# Mutations in an antibody Fv against a bacterial Cupin 2 protein

Target, bacterial Cupin 2 protein: MSAINLAQKLAQFSDHWSPKVVGGFNGHDLMVVKVEGEFVWHSHPNTDDFFMVLKGEIDIEMRDRTVTLREGEVFVVPAGVEHRPVARAEAHMLLIEPAGTPNTGDPATAAAKVAL

Starting Fv, with VH and VL each numbered sequentially: VH: EVQLVESGGGLVQPGGSLRLSCAASGFTFSDYYMNWVRQAPGKGLEWVGEIMSKASGSTTHYAESVKGRFTISRDDSKNSLYLQMNSLKTEDTAVYYCAREVILIPGGKHPVAVFDPWGQGTTVTVSS VL: DIVMTQTPLSLSVTPGQPASISCKSSQSFSPGRGLGFLNWVLQKPGQSPQRLIYEASNRASGVPDRFSGSGSGTDFTLKISRVEAEDVGVYYCMQMRDFPTFGQGTKLEIK

Structure prediction before any mutation:
């Protein structure tokens, strides 16, 4: 087994809003993602939502406040709190979530067959 | 075929209550955010509120004009969306539509959303 | 709230002639910044609303190619290259980036 280099993993893709699994621990997936623009409003009623910025800057918008994360910073959105990530320019994040979770964690925000 | 059918409209006096239903078919209802939109006679479309998917905790949001008087709920086992309207006012007179919110997050692209489909509507008249 | 303002509120068009409807938003929409939540909806007489244009410029399934949408930032346009009798109705721009809001509607009539 060898160390996982997150920057090298991030260099392998260019698509946005598509987390890539790079490892696992304790039944959780370790994922990296590139993002730019605005996500959809959502919440997780039973789980916290973990964000760590690897490059760039992310605003985590909530209905009553916004938290800005820069490189090396971590923020945890508590269960039940509505939020959306916003990136003014391309940013890179590390995500951690239980293995087997759908790409977005909510089928309503996953890919669907709509006229695209 | 994806379908939404509203029912429960009628005539009600100011201060009264009415419960609207929207029956969904042809899709996995619990996976989608659902919305109510209304249209007063001779007027434009006005959003009333939403209820998020089961996975998002079925969280609700309301237009300021109806907050505290209207309640949106869903019964995912019956593929049904509801709008409970209390303390009705004459300005609540409208055709009420339910609409399915469809969100796509394609890899390499930004999120896209539409209302698709809309129901046929049910008419609520609030009059003395 | 994001305010959507349509002009004109009414159009009377000779069949076969073009039509253009403007929509201005109080906030900017661009690729990656909410443009995917910018839609045009058509309500034909006696019918429920139906989707027409999504992501500002993409036609929904079954929409004739004489309809086109354009715009970015705060200014959006719906064009009909050659108006037909079946195009009569009220056209709404709308956004779904935050709580949904609609323009006032533009009523298209045949003269």
């Amino acid at each position: 087994m060898s160390a996982i280099n997150l920057a090298q993993k991030l260099a392998q893709f260019s698509d946005h809003w598509s987390p890539k699994v790079v490892g696992g621990f304790n039944g959780h997936d370790l994922m990296v993602v590139k993002v730019e623009g605005e996500f959809v409003w959502h919440s997780h009623p039973n789980t916290d939502d973990f964000f760590m910025v690897l490059k760039g800057e992310i605003d985590i918008e909530m209905r009553d406040r916004t938290v800005t994360l820069r490189e090396g910073e971590v923020f945890v959105v508590p269960a039940g709190v509505e939020h959306r990530p916003v990136a003014r320019a391309e940013a890179h994040m590390l995500l951690i979530e239980p293995a087997g979770t759908p790409n977005t964690g909510d089928p309503a925000t996953a890919a669907a067959k709509v006229a695209l | 075929e994806v379908q939404l059918v509203e029912s429960g409209g009628g005539l009600v006096q100011p201060g009264g209550s009415l419960r609207l239903s929207c029956a969904a078919s042809g899709f996995t209802f619990s996976d989608y955010y659902m919305n109510w939109v209304r249209q007063a006679p001779g007027k434009g479309l006005e959003w009333v509120g939403e209820i998020m998917s089961k996975a998002s905790g079925s969280t609700t949001h309301y237009a300021e004009s109806v907050k505290g008087r209207f309640t949106i709920s869903r019964d995912d086992s019956k593929n049904s969306l509801y709008l409970q309207m209390n303390s009705l006012k004459t300005e609540d007179t409208a055709v009420y539509y339910c609409a399915r919110e469809v969100i796509l997050i394609p890899g390499g692209k930004h999120p896209v959303a539409v209302f698709d489909p809309w129901g046929q509507g049910t008419t609520v008249t609030v009059s003395s | 709230d994001i305010v959507m303002t349509q002009t004109p509120l009414s159009l009377s068009v000779t069949p076969g002639q073009p039509a253009s409807i403007s929509c201005k938003s109080s906030q900017s929409f661009s690729p990656g910044r909410g443009l995917g939540f910018l839609n045009w909806v058509l309500q034909k007489p006696g019918q429920s609303p139906q989707r027409l244009i999504y992501e500002a410029s993409n036609r929904a399934s079954g929409v004739p190619d004489r309809f086109s949408g354009s715009g970015s930032g705060t200014d959006f346009t719906l064009k009909i290259s050659r108006v037909e009798a079946e195009d009569v109705g009220v056209y709404y721009c709308m956004q779904m980036r935050d709580f949904p809001t609609f323009g006032q509607g533009t009523k298209l009539e045949i003269k």

All structures and binding effects here come from computation, not measurement.

## VH S56L + VH I103V

In the starting Fv, the first parent, the VH Ser56 backbone hydrogen-bonds to target Ser43, and VH Ile103 rests against target Val40 and Thr109. Predicted affinity: a large decline from the parent. No reliable bound structure emerges, so neither mutation can be singled out.

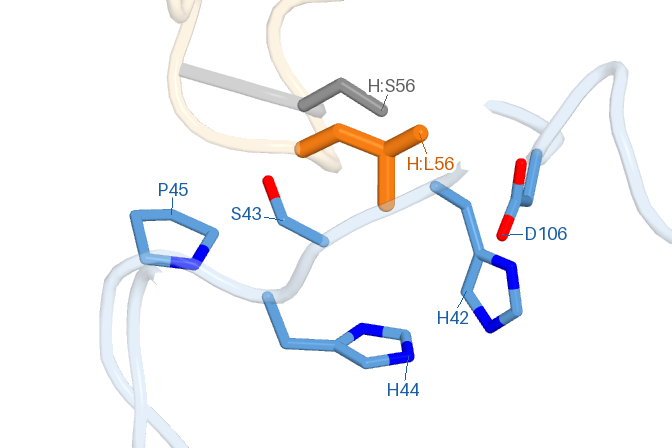
VH S56L, with the old side chain gray, the new one orange, and target residues, including Ser43 and Pro45, blue. Here and below, any dashes link polar atoms that lie close in one sampled model; the text goes by what most predictions agree on, which may be fewer bonds.

## VH I105F + VL F99Y

VH Ile105 lies against target Trp17 and Phe39, and VL Phe99 against target Arg63. In this binder, the pair greatly reduces predicted binding. The Fv's placement becomes uncertain. Both side chains grow, so crowding is one possible cause.

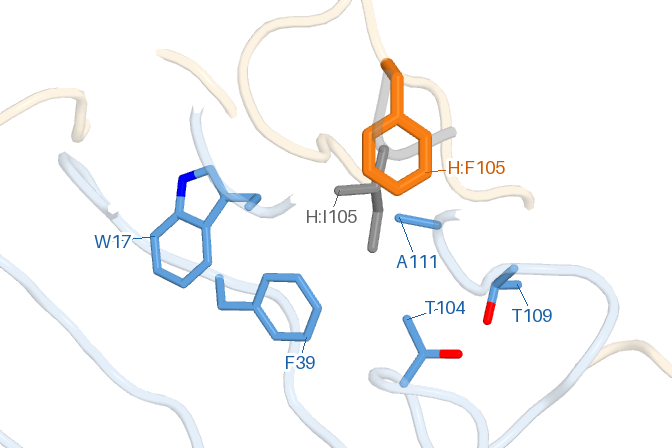
VH I105F with target Trp17, Phe39 and Thr109.

## VH S53N + VH I105F

VH Ser53 grazes target Asp106, while VH Ile105 meets target Trp17 and Phe39. With these mutations, computed affinity falls steeply. The new contacts cannot be trusted, but a second loss involving Phe105 suggests that this aromatic patch suits the smaller isoleucine.

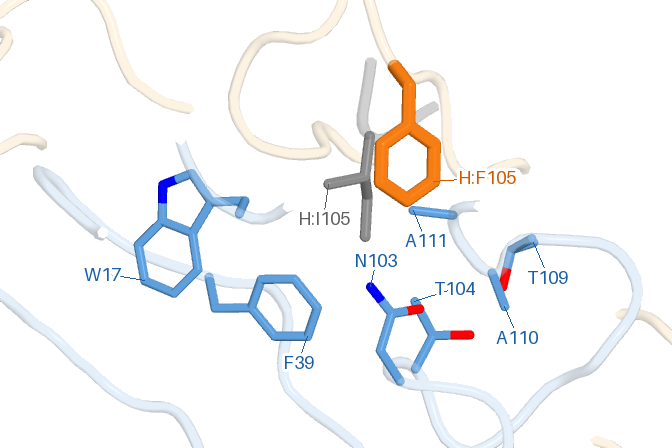
VH I105F with target Trp17, Phe39 and Asn103.

## VH S56L + VL R33Y

VH Ser56 bonds through its backbone to target Ser43. VL Arg33 leans on target Arg88 and hydrogen-bonds to its backbone, despite their like charges. Modelled affinity: far below the parent's. No dependable complex forms, and any relief of charge repulsion is apparently outweighed.

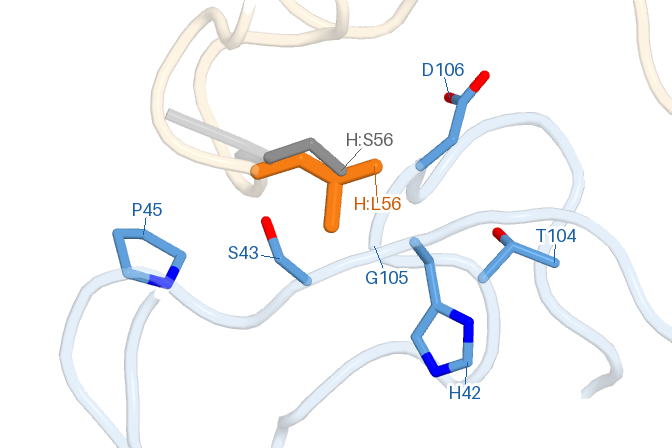
VH S56L with target His42, Ser43 and Pro45.

## VH I103L + VL R97D

VH Ile103 contacts target Val40 and Thr109. VL Arg97 forms a salt bridge with target Glu38, and its backbone bonds to target Arg84. The pair sharply reduces expected binding. The binding mode is unresolved, though aspartate would plausibly turn attraction to Glu38 into repulsion.

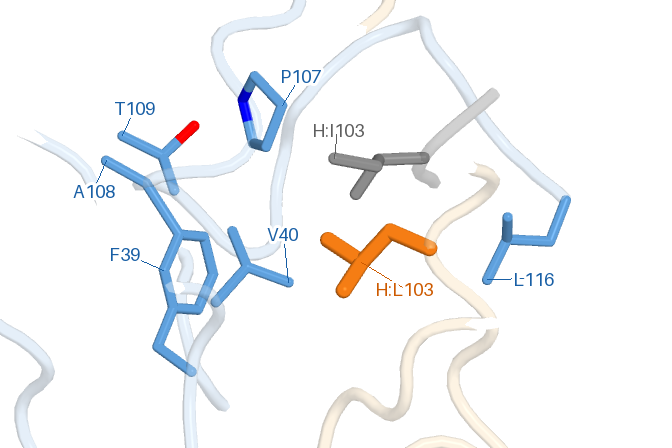
VH I103L with target Val40, Pro107 and Thr109.

## VH E101M + VH H110Y

In CDR-H3, VH Glu101 has no lasting target contact, and VH His110 just brushes target Trp17. With these mutations, predicted affinity rises, and this design becomes the parent.

Met101 lightly touches target Val40, while Tyr110 skims target Trp17, Glu36 and Gly37. Such faint contacts explain little, although replacing a charge with a nonpolar side chain near Val40 may help.

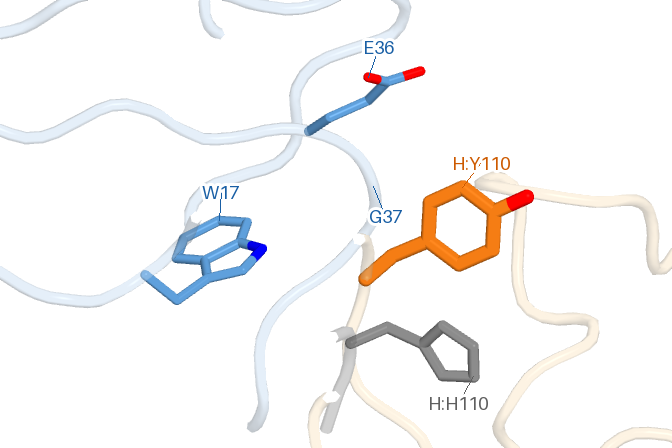
VH H110Y with target Trp17, Glu36 and Gly37.

## VL P31R + VL F37Y

In CDR-L1, VL Pro31 makes no consistent target contact, and VL Phe37 sits against target Val40. Predicted affinity: an improvement over the parent. Both mutations carry forward.

Arg31 also stays unengaged, but Tyr37 lies against target Glu38 and hydrogen-bonds to the backbone of Glu38 and Phe39. Elsewhere, VH Tyr110 gains a hydrogen bond to target Glu36, and VH Tyr32 meets target Ala108. The added hydroxyl, which lets an aromatic ring bond to backbone, is the likeliest contributor, though it is not tested alone.

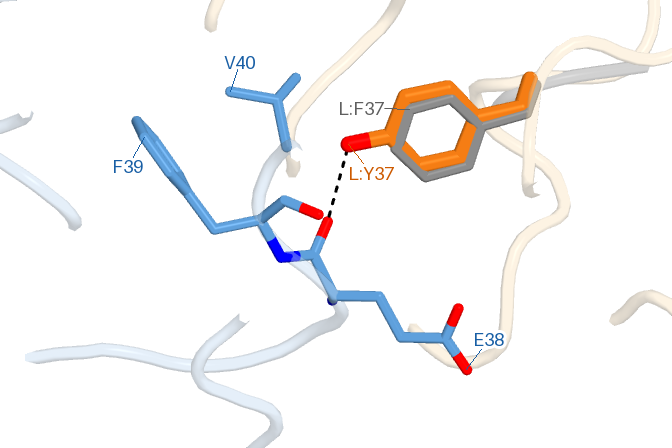
VL F37Y with target Glu38, Phe39 and Val40.

## VH K54T + VL R33D

VH Lys54 has no stable target partner, and VL Arg33 lies along target Arg88. In this binder, the pair greatly reduces computed binding.

Thr54 only grazes target Pro45, and Asp33 fails to pair with Arg88 despite its opposite charge. VL Tyr37 also loses its bond to target Phe39. Aspartate may be too short to replace arginine's packing.

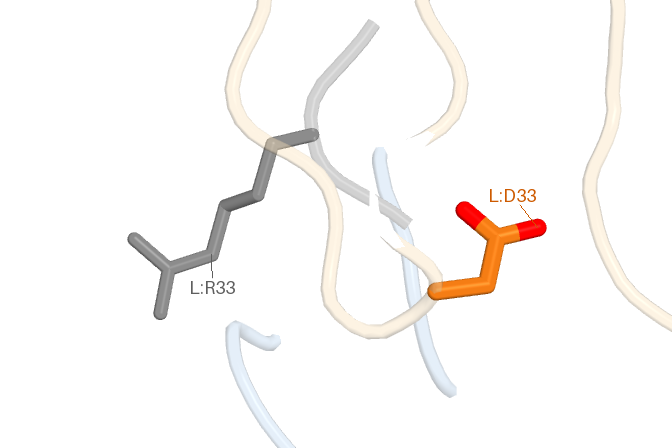
VL R33D, with the parent overlaid on the new pose and no target residue near enough to draw.

## VH Y110M + VL G32A

VH Tyr110 covers target Glu36 and Gly37 and hydrogen-bonds to Glu36. VL Gly32 skims target Gly37, Glu38 and Ala87. With these mutations, modelled affinity falls sharply.

Met110 keeps the packing without the hydrogen bond, and Ala32 meets target Arg88. The VH Lys109 backbone loses its bond to target His16, suggesting that CDR-H3 sits less securely.

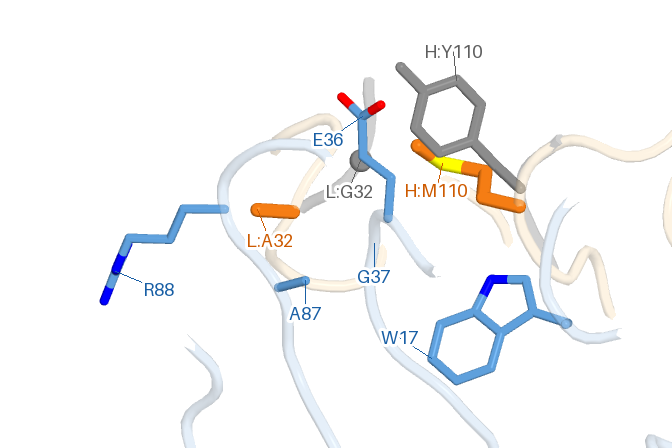
VL G32A + VH Y110M with target Glu36, Gly37 and Arg88.

## VH Y110H + VL Y37F

Both positions revert to their starting residues. In the parent, VH Tyr110 bonds to target Glu36, and VL Tyr37 to the backbone of target Glu38 and Phe39. Expected affinity: a decline from the parent.

His110 bonds to the Glu36 backbone, while Phe37 touches target Glu38 and Val40 without hydrogen bonding. This supports a role for the tyrosine hydroxyls without separating their effects.

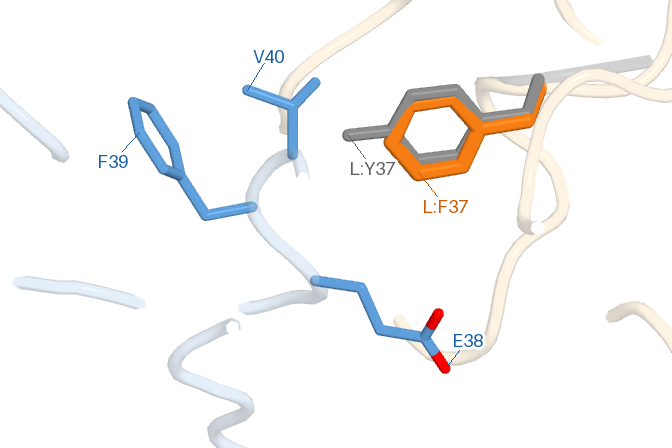
VL Y37F with target Glu38, Phe39 and Val40.

## VH T59L + VL R97Q

VH Thr59 brushes target Ser43 and Glu82, and VL Arg97 forms a salt bridge with target Glu38. The pair reduces predicted binding.

Leu59 rests on Glu82. Gln97 touches Glu38 and keeps the backbone bond to target Arg84, but is uncharged. A new salt bridge from VL Arg31 to target Glu61 apparently does not make up for the lost one.

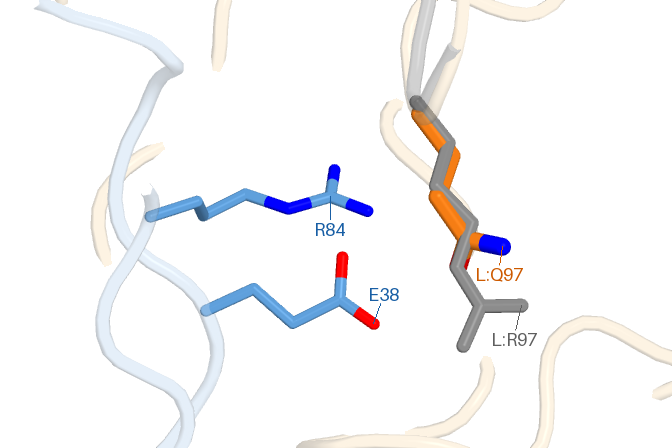
VL R97Q with target Glu38 and Arg84.

## VH S56L + VH G108L

VH Ser56 hydrogen-bonds with target Ser43, and VH Gly108 pairs backbone to backbone with target His16. With these mutations, computed affinity falls far below the parent's. No credible bound arrangement results. Leucine may be too bulky where the backbones approach so closely.

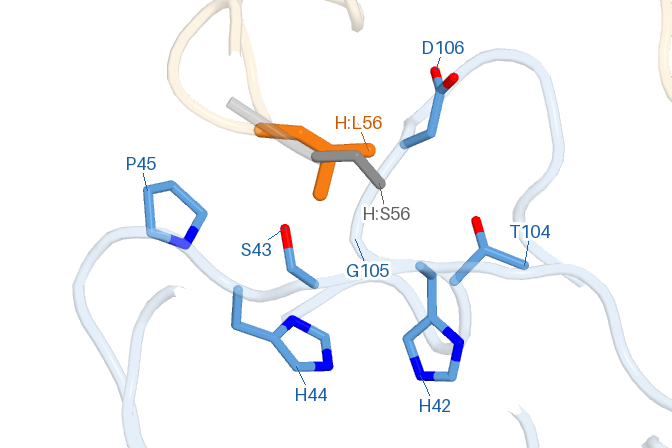
VH S56L with target Ser43, His44 and Pro45.

## VH Y32I + VH S53D

VH Tyr32 rests on target Ala108, and VH Ser53 lightly touches target Gly105 and Asp106. Predicted affinity: a large decline from the parent.

Ile32 loses hold of the target, Asp53 only grazes target Pro107, and VH Tyr33 parts from Asp106. Losing the ring, or placing an acid near Asp106, may loosen the fit to this target loop.

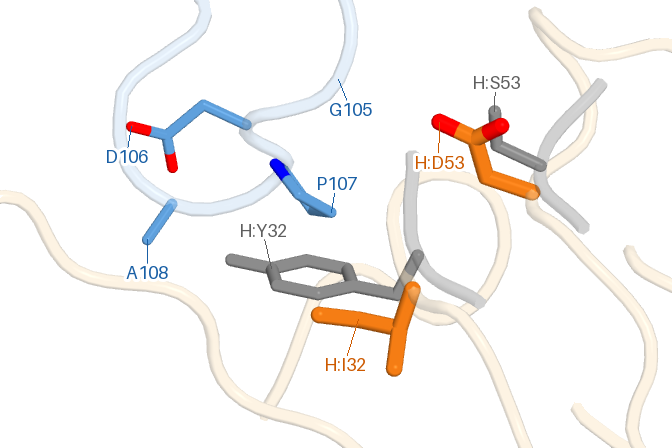
VH Y32I + VH S53D with target Asp106, Pro107 and Ala108.

## VH S53N + VH Y110R

VH Ser53 skims target Gly105 and Asp106, while VH Tyr110 bonds to target Glu36 and covers Gly37. In this binder, the pair strongly reduces modelled binding.

Asn53 brushes Gly105. Arg110 scarcely reaches target Trp17 and Glu36 and forms no salt bridge, and VH Lys109 loses its bond to target His16. Complementary charge seems a poor substitute for the ring's fit.

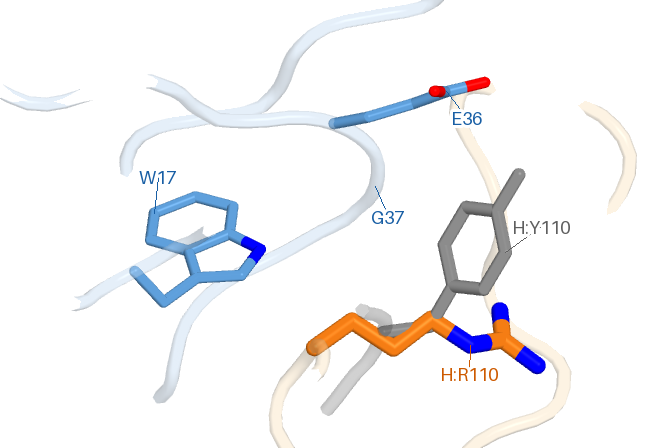
VH Y110R with target Trp17, Glu36 and Gly37.

## VH Y110D + VL G34V

VH Tyr110 engages target Glu36 and Gly37, and VL Gly34 just reaches target Glu38. With these mutations, expected affinity falls steeply.

Asp110 makes only faint contacts, Val34 makes none that last, and VL Tyr37 no longer lies against Glu38. Repulsion from Glu36 or a distorted CDR-L1 could be responsible.

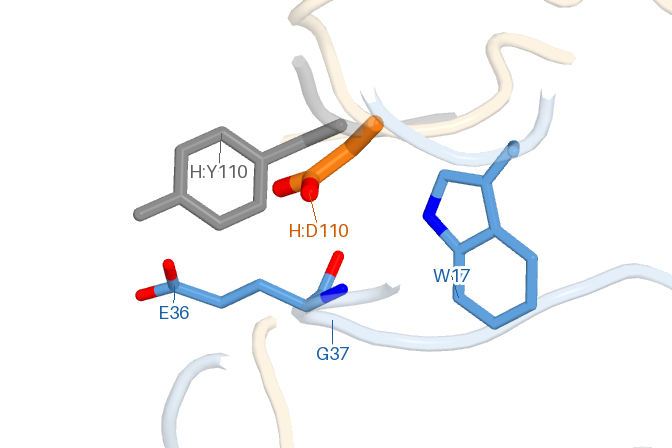
VH Y110D with target Trp17, Glu36 and Gly37.

## VH M52F + VH P111V

VH Met52, in CDR-H2, contacts target Trp41. VH Pro111, in CDR-H3, lies against target Trp17, Glu38 and Phe39. Predicted affinity: an improvement over the parent. Both mutations are kept.

Phe52 spans target Trp41, His42 and Glu82, while Val111 retains Trp17 and Phe39. VH Ile103 gains target Pro107, although CDR-H1 loses packing along target Asp106 to Ala108. The broader aromatic contact may drive the gain, but valine could also contribute.

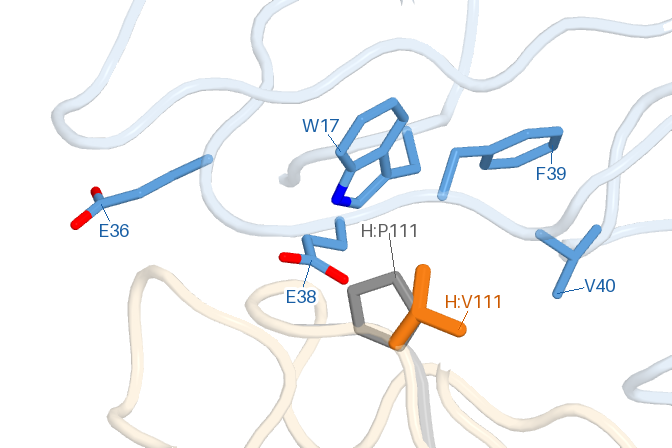
VH P111V with target Trp17, Glu38 and Phe39.

## VH M52F + E101M + H110Y + P111V with VL P31R + F37Y

This combination is the best design overall, predicted to bind far better than the starting Fv.

Final sequence: VH: EVQLVESGGGLVQPGGSLRLSCAASGFTFSDYYMNWVRQAPGKGLEWVGEIFSKASGSTTHYAESVKGRFTISRDDSKNSLYLQMNSLKTEDTAVYYCARMVILIPGGKYVVAVFDPWGQGTTVTVSS VL: DIVMTQTPLSLSVTPGQPASISCKSSQSFSRGRGLGYLNWVLQKPGQSPQRLIYEASNRASGVPDRFSGSGSGTDFTLKISRVEAEDVGVYYCMQMRDFPTFGQGTKLEIK

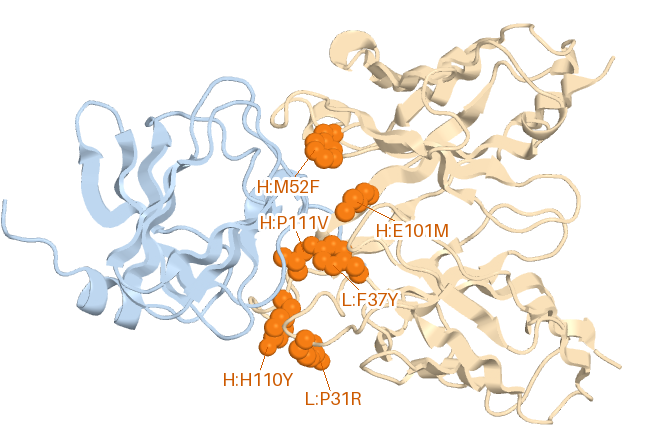
The final complex, with the target pale blue, the binder pale orange and the mutated side chains as orange spheres.

## What the target wants from a binder

The predictions favor tyrosines at VL 37 and VH 110, combining packing with hydrogen bonds along target Glu36 to Val40, and arginine at VL 97 opposite target Glu38. In the final model, VL Arg33 also forms salt bridges with target Glu38 and Glu61.

They also favor nonpolar side chains nearby: phenylalanine at VH 52 on target Trp41, isoleucine at VH 103 on target Val40, and compact branched residues at VH 105 and 111 around target Trp17. Small residues seem to suit VH 56 and 108, where the backbone bonds to the target.

The predictions argue against leucine at VH 56, phenylalanine at VH 105, aspartate at VL 33 or 97, and replacing VH Ser53 or Tyr110. Because every design changes a pair of residues, each single-position preference remains an inference.